Recognition of ATG10 by a nanobody

The target is the ubiquitin-like-conjugating enzyme ATG10 of Auxenochlorella protothecoides: MLDPVEFKLGAQELARAWAEVCPGGPLWEWVPQMTAFASSKGGGYLQLARVPVRGEGGSVAFFTYHILYSPSYRVPVLHFTAHDSAGATIHGLDILPHLPGPADGDASPLDSVLSQEDHPFLDEPFFQVHPCASQDTLALMLRGARGIPQGTSQLLRYMIAWLSVAAQPVGLAVPLSLHLQTQPGP

The starting binder is a nanobody of 125 residues: QVQLVESGGGVVQTGDSLMLSCTVSGHTISRNTMGWFRQTPRKQREFVAAISASGKYKIYGNSVKGRFTVSRDNAKNMVYLRMNSLKPEDTAVYFCAVLITFSFRVDKEGKYDYWGQGTQVTVSS

A model of the two together, with the target as the first chain:
Amino acid sequence: MLDPVEFKLGAQELARAWAEVCPGGPLWEWVPQMTAFASSKGGGYLQLARVPVRGEGGSVAFFTYHILYSPSYRVPVLHFTAHDSAGATIHGLDILPHLPGPADGDASPLDSVLSQEDHPFLDEPFFQVHPCASQDTLALMLRGARGIPQGTSQLLRYMIAWLSVAAQPVGLAVPLSLHLQTQPGP
Amino acid sequence: QVQLVESGGGVVQTGDSLMLSCTVSGHTISRNTMGWFRQTPRKQREFVAAISASGKYKIYGNSVKGRFTVSRDNAKNMVYLRMNSLKPEDTAVYFCAVLITFSFRVDKEGKYDYWGQGTQVTVSS
């Protein structure tokens, strides 16, 4: 669990670490929010904009991912929206061709993992990876973390583990070299 | 105020075709999944079809697959259900519904936020 200050620090460390391993690719950018309620919501969000995603049938959509803080769950939450090549927003079921497909073509398992909610800052609909869907898996991934890293190193480790879990159902590629930053040196 | 009005129901013969329309007012449906359900007395509403916001993704209930086609016209704020090869078993009140809070379980009536009053379809032997 994180408080809003720890989230902001962790998010900024994640963006820095990502830039080191993906220098030519799309980068996470911190977008500060200055409204009165923004501090309790982490003070802003990370944005990874216009990631091209090839769907079934060869169509391309452009995904924009946000990492937000959930005050209710006290964890980061992955949101995203997508636009087709004509710039139209992709809504509802129309996202399915661009997500990792279930083995039997049944999309009903996604209902426990994804929802569509208004963005807390932008007041427009985004898809959301449900926070509860990742908490058990994240707890398992962190159980082996016994070291006493620096405070920012511990926050970065948490954020990378969280993103690795949250990114799976939506097929966001998390670079393998990012994961290596959560391990002790050789 | 969101209102959905179905039309096009009636009495037809086995093997006939029929087209239902759903007119939505008070809300622009171009961003929403739309659904069709049907109900006979003493049964829960049965899922018939759903159509994505763009109209490109369509889902059908097993009992109607291959016979029914769902479509939409977002400029007119309307949804359609084309019913071919009608059987007496298709006799029901047909409802359209709008999914405001999105869910991938488009086959579940409890997920839909607003409903029409329904239109009766009766298929004679």
């Amino acid at each position: 669990m994180l408080d809003p200050v720890e989230f902001k620090l962790g998010a900024q460390e994640l963006a820095r670490a990502w830039a080191e391993v993906c220098p030519g690719g799309p980068l996470w950018e911190w977008v500060p929010q200055m409204t009165a309620f923004a501090s309790s919501k982490g003070g802003g969000y990370l944005q990874l904009a216009r990631v091209p995603v090839r769907g079934e049938g060869g169509s391309v959509a452009f995904f924009t991912y946000h990492i937000l803080y959930s005050p209710s769950y006290r964890v980061p939450v992955l949101h995203f929206t997508a636009h087709d090549s004509a710039g139209a927003t992709i809504h509802g079921l129309d996202i399915l061709p661009h997500l990792p497909g279930p083995a039997d073509g049944d999309a009903s398992p996604l209902d426990s993992v994804l929802s569509q909610e208004d963005h807390p800052f932008l007041d427009e609909p985004f898809f959301q990876v449900h926070p509860c869907a990742s908490q058990d898996t994240l707890a398992l991934m962190l159980r082996g973390a016994r070291g006493i890293p620096q405070g920012t190193s511990q926050l970065l480790r948490y954020m990378i583990a969280w993103l690795s879990v949250a990114a799976q159902p939506v097929g966001l590629a998390v670079p393998l070299s990012l994961h290596l930053q959560t391990q002790p040196g050789p | 105020q969101v209102q959905l009005v179905e039309s096009g129901g009636g009495v037809v013969q086995t093997g006939d075709s029929l087209m239902l329309s759903c007119t939505v007012s008070g809300h622009t449906i171009s961003r929403n999944t739309m659904g069709w359900f049907r109900q006979t007395p003493r049964k829960q509403r049965e899922f018939v079809a759903a159509i994505s916001a763009s109209g490109k993704y369509k889902i059908y209930g097993n009992s109607v697959k291959g016979r029914f086609t769902v479509s939409r016209d977002n400029a007119k704020n309307m949804v359609y259900l084309r019913m071919n090869s009608l059987k007496p078993e298709d006799t029901a009140v047909y409802f359209c519904a709008v999914l405001i809070t999105f869910s991938f379980r488009v086959d579940k009536e409890g997920k839909y936020d607003y409903w029409g009053q329904g239109t009766q379809v009766t298929v004679s032997s």

The site on the target comprises a loop bearing His91 and Gly92, helical residues from Leu93 to Pro97 and from Ala107 to Asp111, and strand residues including Leu114. It is largely nonpolar, with carboxylates at Asp94 and Asp111. The binder's CDR1 meets His91, its CDR2 lies against Leu93, Asp94 and Leu96, and its CDR3 reaches from Gly92 across the leucines to Asp111.

Numbering is sequential along each chain and follows no antibody scheme. Each trial makes replacements in the parent, the best design so far, and is compared with it. All structures and outcomes here are model predictions, unverified by experiment.

S54L, applied to the starting binder, yields a looser predicted complex. Ser54 in CDR2 hydrogen-bonds to the target's Asp94 through both backbone and side chain. Leucine keeps the backbone bond but can only rest its side chain against the aspartate. The likely cost is leaving a carboxylate with hydrocarbon in place of a hydroxyl partner, and a new contact between the binder's Phe104 and the target's Leu93 does not make up for it.

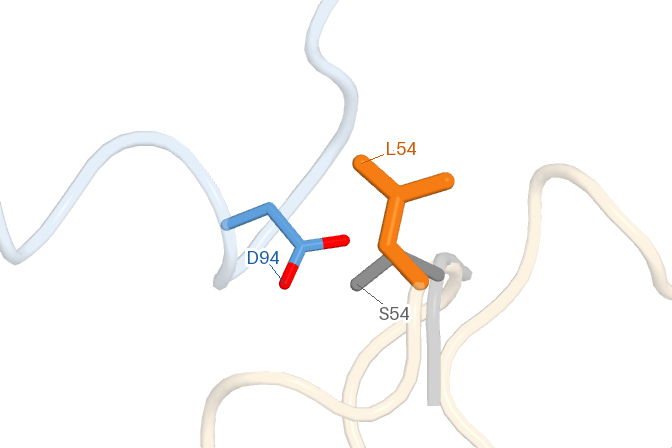
S54L beside the target's Asp94, with the old side chain gray, the new one orange and the target blue. Throughout, dashed lines are the polar contacts of just the one model drawn; the text counts only contacts that most of the models share.

The next trial is A53I+Y57E+S103N, which is predicted to hurt binding badly. In the parent's CDR2, the backbone of Ala53 bonds to the target's Asp94 and Tyr57 covers Leu93 and Leu96, while Ser103 in CDR3 bonds to Asp111. The variant cannot be placed reliably on the target, so its contacts are unknown. A charge beside leucines or extra bulk beside either aspartate could be responsible, but the trial does not separate them.

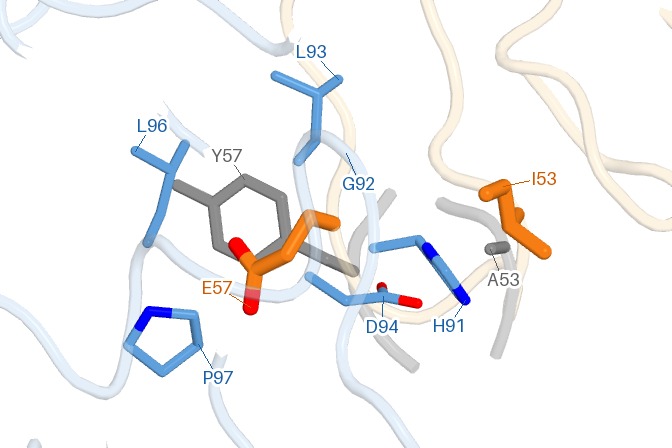
Y57E and A53I, with target residues including Leu93, Asp94 and Leu96.

The binder is changed by A53S+Y57R+F104W, and a large impairment is predicted. Ser53 offers a side-chain hydrogen bond to the target's Asp94 in place of the backbone one, and Arg57 still lies on Leu93 and Leu96. The parent's Phe104, in CDR3, sits among the target's Ile95, Leu96, Leu110, Asp111 and Leu114, with a backbone bond to Asp111. Tryptophan loses that bond, although it also reaches the target's Leu93 and Leu99 and bonds to the backbone of Leu110 and Leu114. Broader contact thus need not mean a better fit, though no single replacement can be blamed.

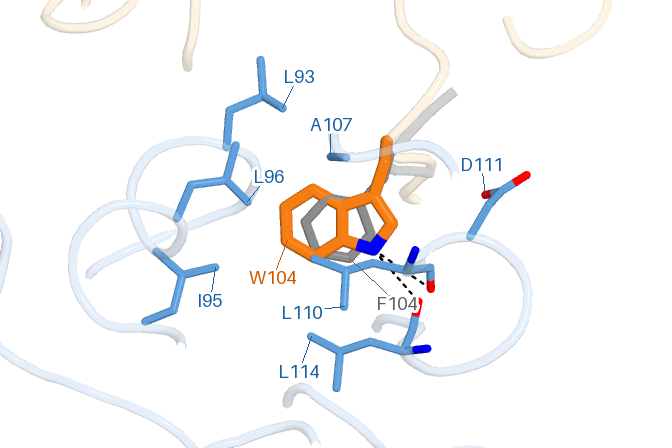
F104W among target residues including Ile95, Leu96, Leu110 and Leu114.

In mutant F104Y, predicted binding is greatly diminished. Tyrosine retains the backbone bond to the target's Asp111 and touches Leu96, Leu110 and Leu114, but no longer packs against Ile95 or Asp111. The binder's Phe102 picks up contacts with the target's Leu114 and Ser115. The added hydroxyl finds no hydrogen-bond partner on the target, which suggests that this nonpolar pocket accommodates a longer, polar-tipped ring poorly.

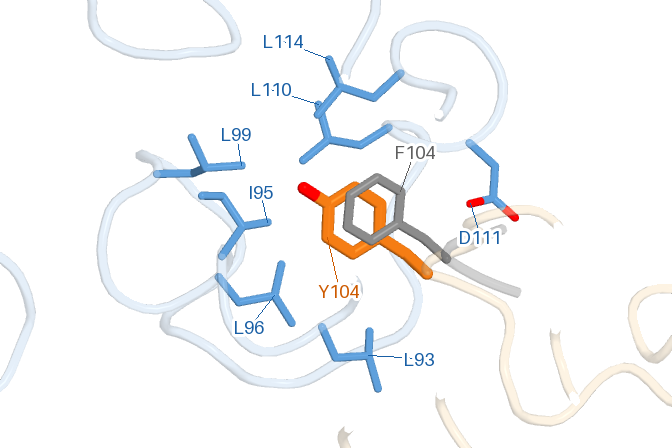
F104Y with target residues including Ile95, Leu96, Leu110 and Leu114.

Set against the parent, the T28N variant is expected to bind about the same. Neither threonine nor asparagine at this CDR1 position makes lasting contact with the target, so the exchange has little to act on. Thr28 stays.

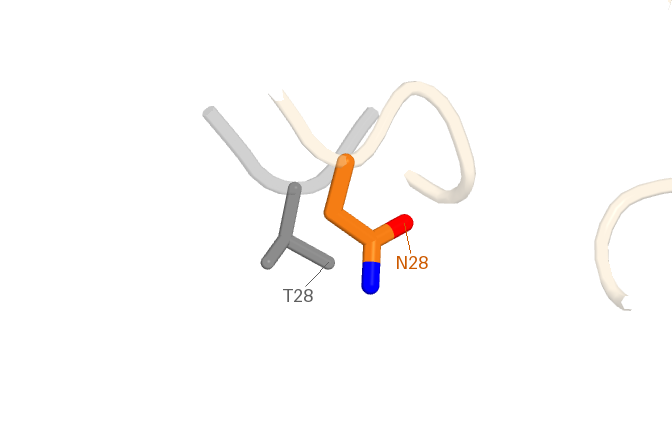
T28N, with no target residue near enough to be drawn.

F104T, applied to the same parent, yields a binder of roughly equivalent predicted strength. Threonine gives up the ring's contacts with the target's Ile95, Leu110 and Leu114, but keeps Leu96 and the backbone bond to Asp111. It also touches Ala107, and its hydroxyl bonds to Asp111 and the Ala107 backbone.

The binder's neighboring contacts shift as well: Phe102 gains Leu114 and Ser115, Phe102 and Ser52 both leave Leu93, and Arg105 stops packing against Asp111. New hydrogen bonds appear to offset the lost burial, a compensation that tyrosine lacks. Phe104 is retained.

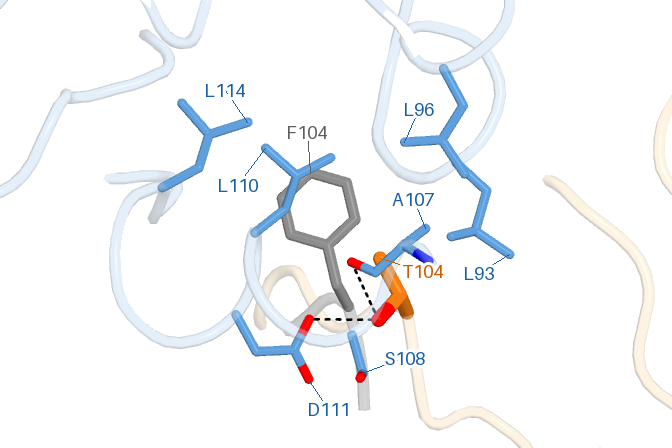
F104T with target residues including Leu96, Ala107 and Asp111.

Consider A53V+F104L+K111N, which is predicted to hurt binding severely. Val53 preserves the backbone bond to the target's Asp94. Leu104 keeps its backbone bond to Asp111 and gains Ala107, but loses Ile95 and Leu114 and has no hydroxyl to offer in exchange. In CDR3, the binder's Lys111 forms a salt bridge with the target's Asp111, whereas asparagine makes no stable contact. The binder's Thr33 also takes over from Phe102 at Leu93, and Phe102 gains Ser115. Reduced packing and the missing ion pair are both plausible causes.

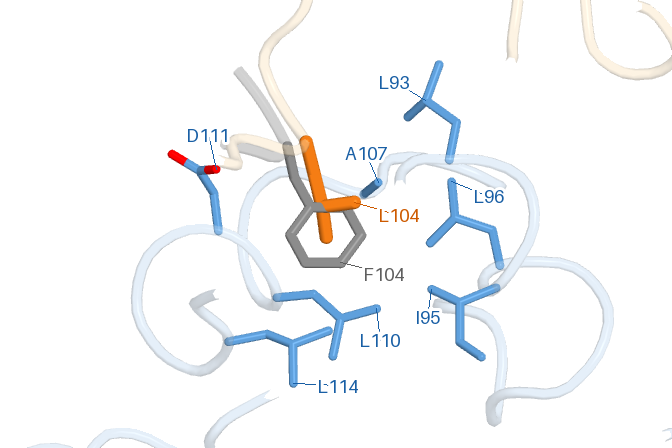
F104L with target residues including Ile95, Leu96, Leu110 and Leu114.

The binder is changed by R31K, with no net effect predicted. Lysine at this CDR1 position leans on the target's His91 just as arginine does, so the guanidinium group seems to contribute nothing special. The parent is unchanged.

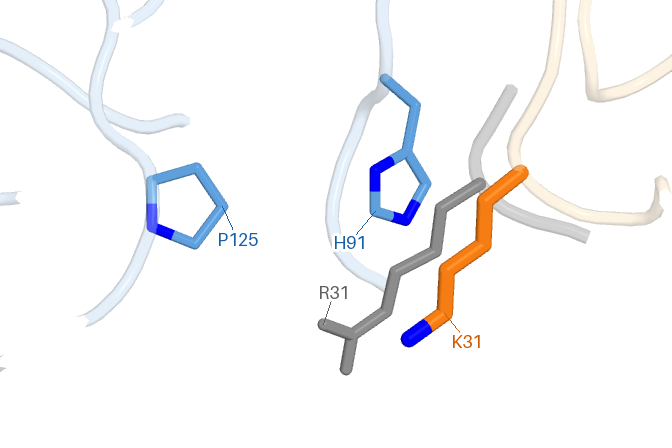
R31K near the target's His91 and Pro125.

In mutant R31T, predicted binding is preserved. The short, neutral threonine still reaches the target's His91, suggesting that this contact requires neither length nor positive charge. The starting design remains the parent.

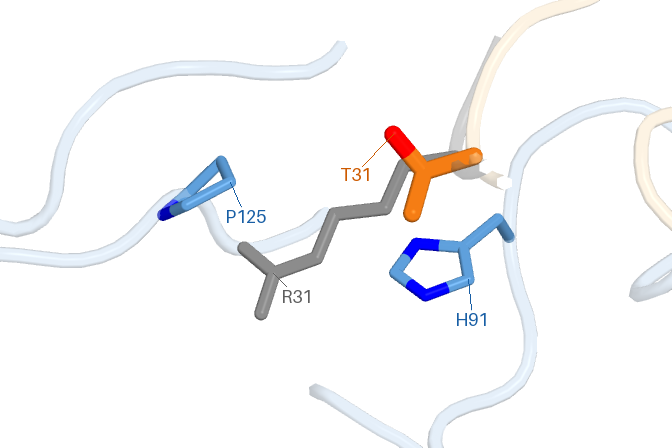
R31T near the target's His91 and Pro125.

Compared with the parent, the R105T variant is predicted to bind more tightly. Arg105 in CDR3 lies against the target's Ser108 and Asp111 but forms no salt bridge, despite its charge. Threonine keeps the Ser108 contact and hydrogen-bonds to Asp111 through both backbone and side chain. A short hydroxyl residue probably suits this close approach better than a long, flexible cation. R105T is carried forward.

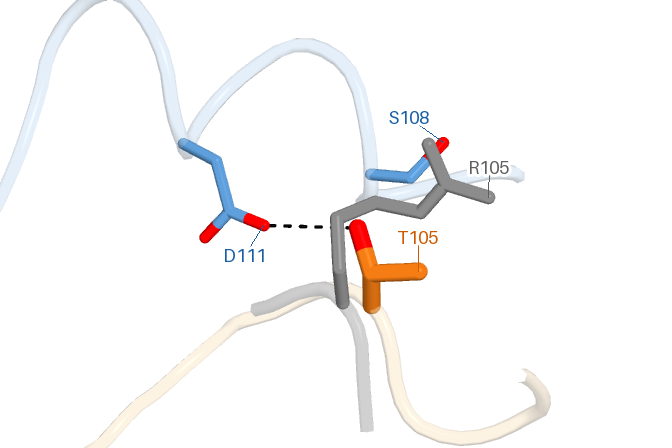
R105T beside the target's Ser108 and Asp111.

R31T+N32D+Y57I, applied to the new parent, yields a tighter predicted binder. Thr31 maintains the contact with the target's His91, and position 32 in CDR1 has no persistent partner as either asparagine or aspartate. The visible change is at position 57, where tyrosine's contacts with the target's Leu93 and Leu96 give way to isoleucine's with Pro97, a reasonable nonpolar match. R31T alone made little difference earlier, which points toward the other replacements without distinguishing between them. All three are carried forward.

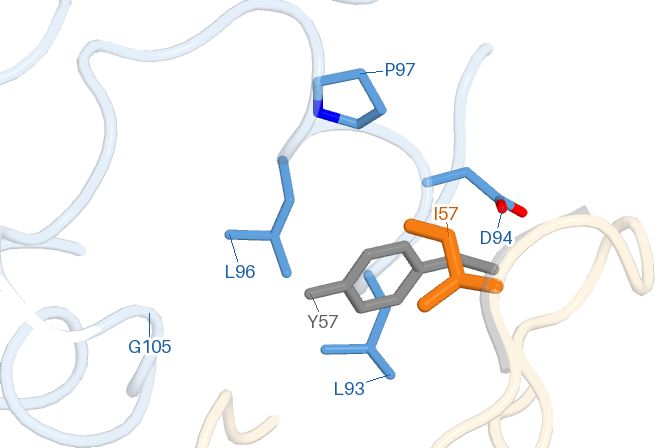
Y57I with target residues including Leu93, Leu96 and Pro97.

Next comes K58T, which is not expected to change binding appreciably. Although it adjoins Ile57 in CDR2, this position does not engage the target with either side chain. Lys58 stays.

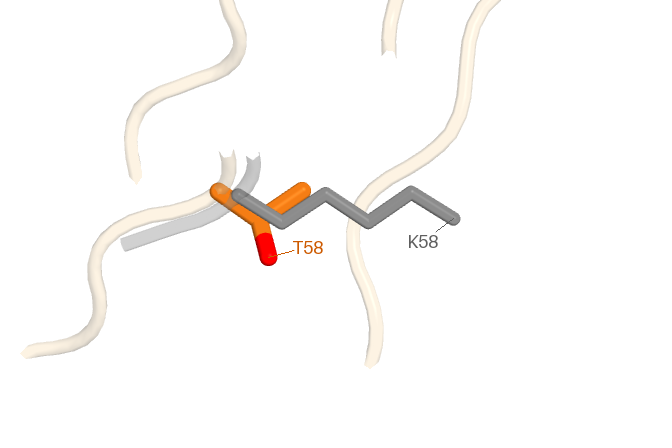
K58T, with no target residue within drawing range.

The binder is changed by L99Q, and the prediction is enhancement. Neither leucine nor glutamine at this CDR3 position holds a contact with the target, so the contacts do not explain the gain. An indirect effect on the loop's conformation is possible. L99Q joins the parent.

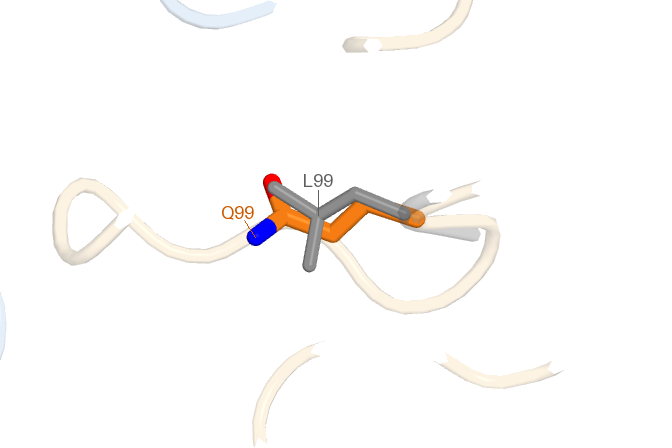
L99Q, with no target residue close enough to appear.

In mutant I57R, predicted binding is essentially preserved. In the current parent, Ile57 rests on the target's Leu96 and Pro97. Arginine keeps Leu96, loses Pro97 and extends to hydrogen-bond with the backbone of the target's Ala103 and Gly105. Its aliphatic stem and polar tip apparently trade one kind of contact for another at about equal value. Ile57 is retained.

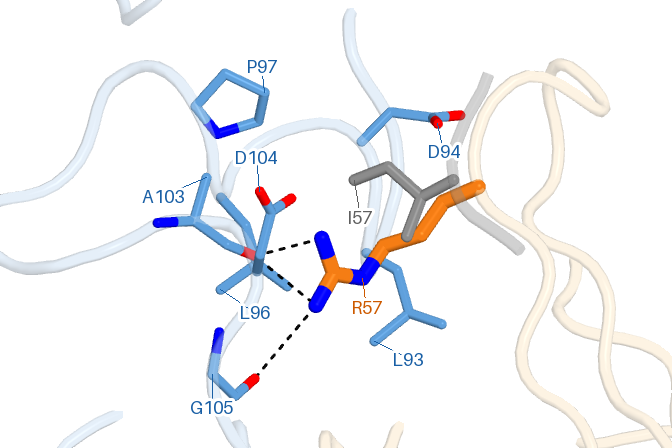
I57R with target residues including Leu96, Pro97, Ala103 and Gly105.

Against the parent, the S52G variant is predicted to bind about the same. Ser52 in CDR2 touches the target's Leu93 and hydrogen-bonds to Asp94, while glycine only grazes them. The contacts do not show why this loss is tolerated, though the binder's Ser54 may satisfy Asp94 well enough. Ser52 stays.

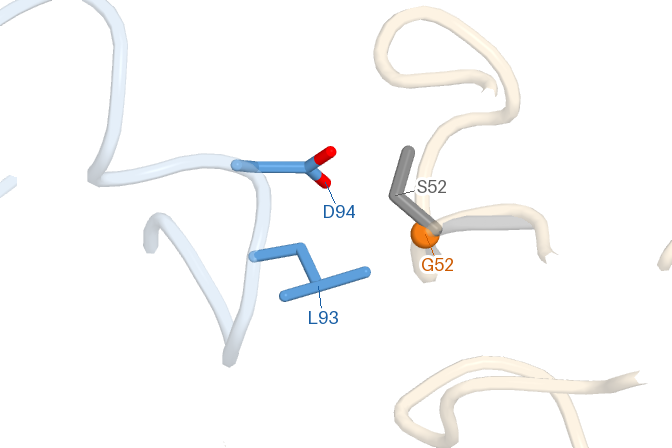
S52G beside the target's Leu93 and Asp94.

The best design overall carries R31T+N32D+Y57I+L99Q+R105T. It has a confidently modelled interface and is predicted to bind far better than the start.

Its sequence is: QVQLVESGGGVVQTGDSLMLSCTVSGHTISTDTMGWFRQTPRKQREFVAAISASGKIKIYGNSVKGRFTVSRDNAKNMVYLRMNSLKPEDTAVYFCAVQITFSFTVDKEGKYDYWGQGTQVTVSS

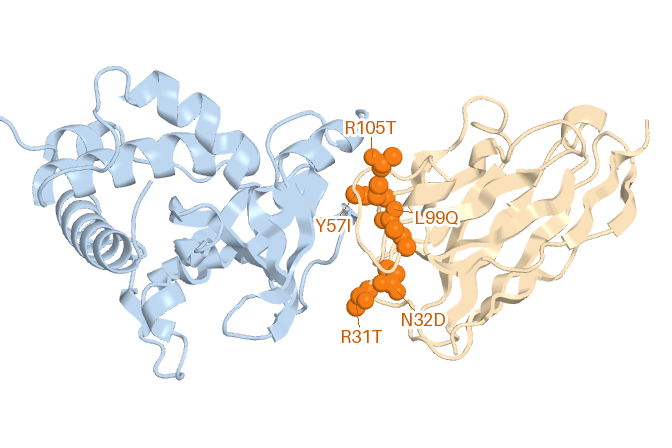
The final complex, with the target pale blue, the binder pale orange and the side chains that differ from the start as orange spheres.

The predictions favor a binder that covers this target's nonpolar surface and meets its aspartates with small hydroxyl residues. CDR3 carries much of the interface. Phe104 occupies the pocket lined by the target's Ile95, Leu96, Leu110 and Leu114, Val106 covers Leu93, and Phe102 spans Gly92, Leu93, Gln116 and Phe127. The binder's Ser103 and Thr105 hydrogen-bond to the target's Asp111, while Ser54 and the more dispensable Ser52 serve Asp94.

Position 104 of the binder does best with phenylalanine, or with threonine, which exchanges packing for hydrogen bonds. Position 57 suits a side chain able to lie on the target's Leu96, with isoleucine and arginine comparable. Position 31 accepts long or short residues against His91, and positions 28 and 58 tolerate the replacements tried. Glutamine is preferred to leucine at binder position 99, for reasons not visible at the interface.

The predictions count against leucine at binder position 54, tyrosine at 104 and arginine in place of threonine at 105. Tryptophan or leucine at 104, glutamate at 57, asparagine at 103 or 111 and replacements of Ala53 also call for caution, although each appears only in a combination that fares poorly.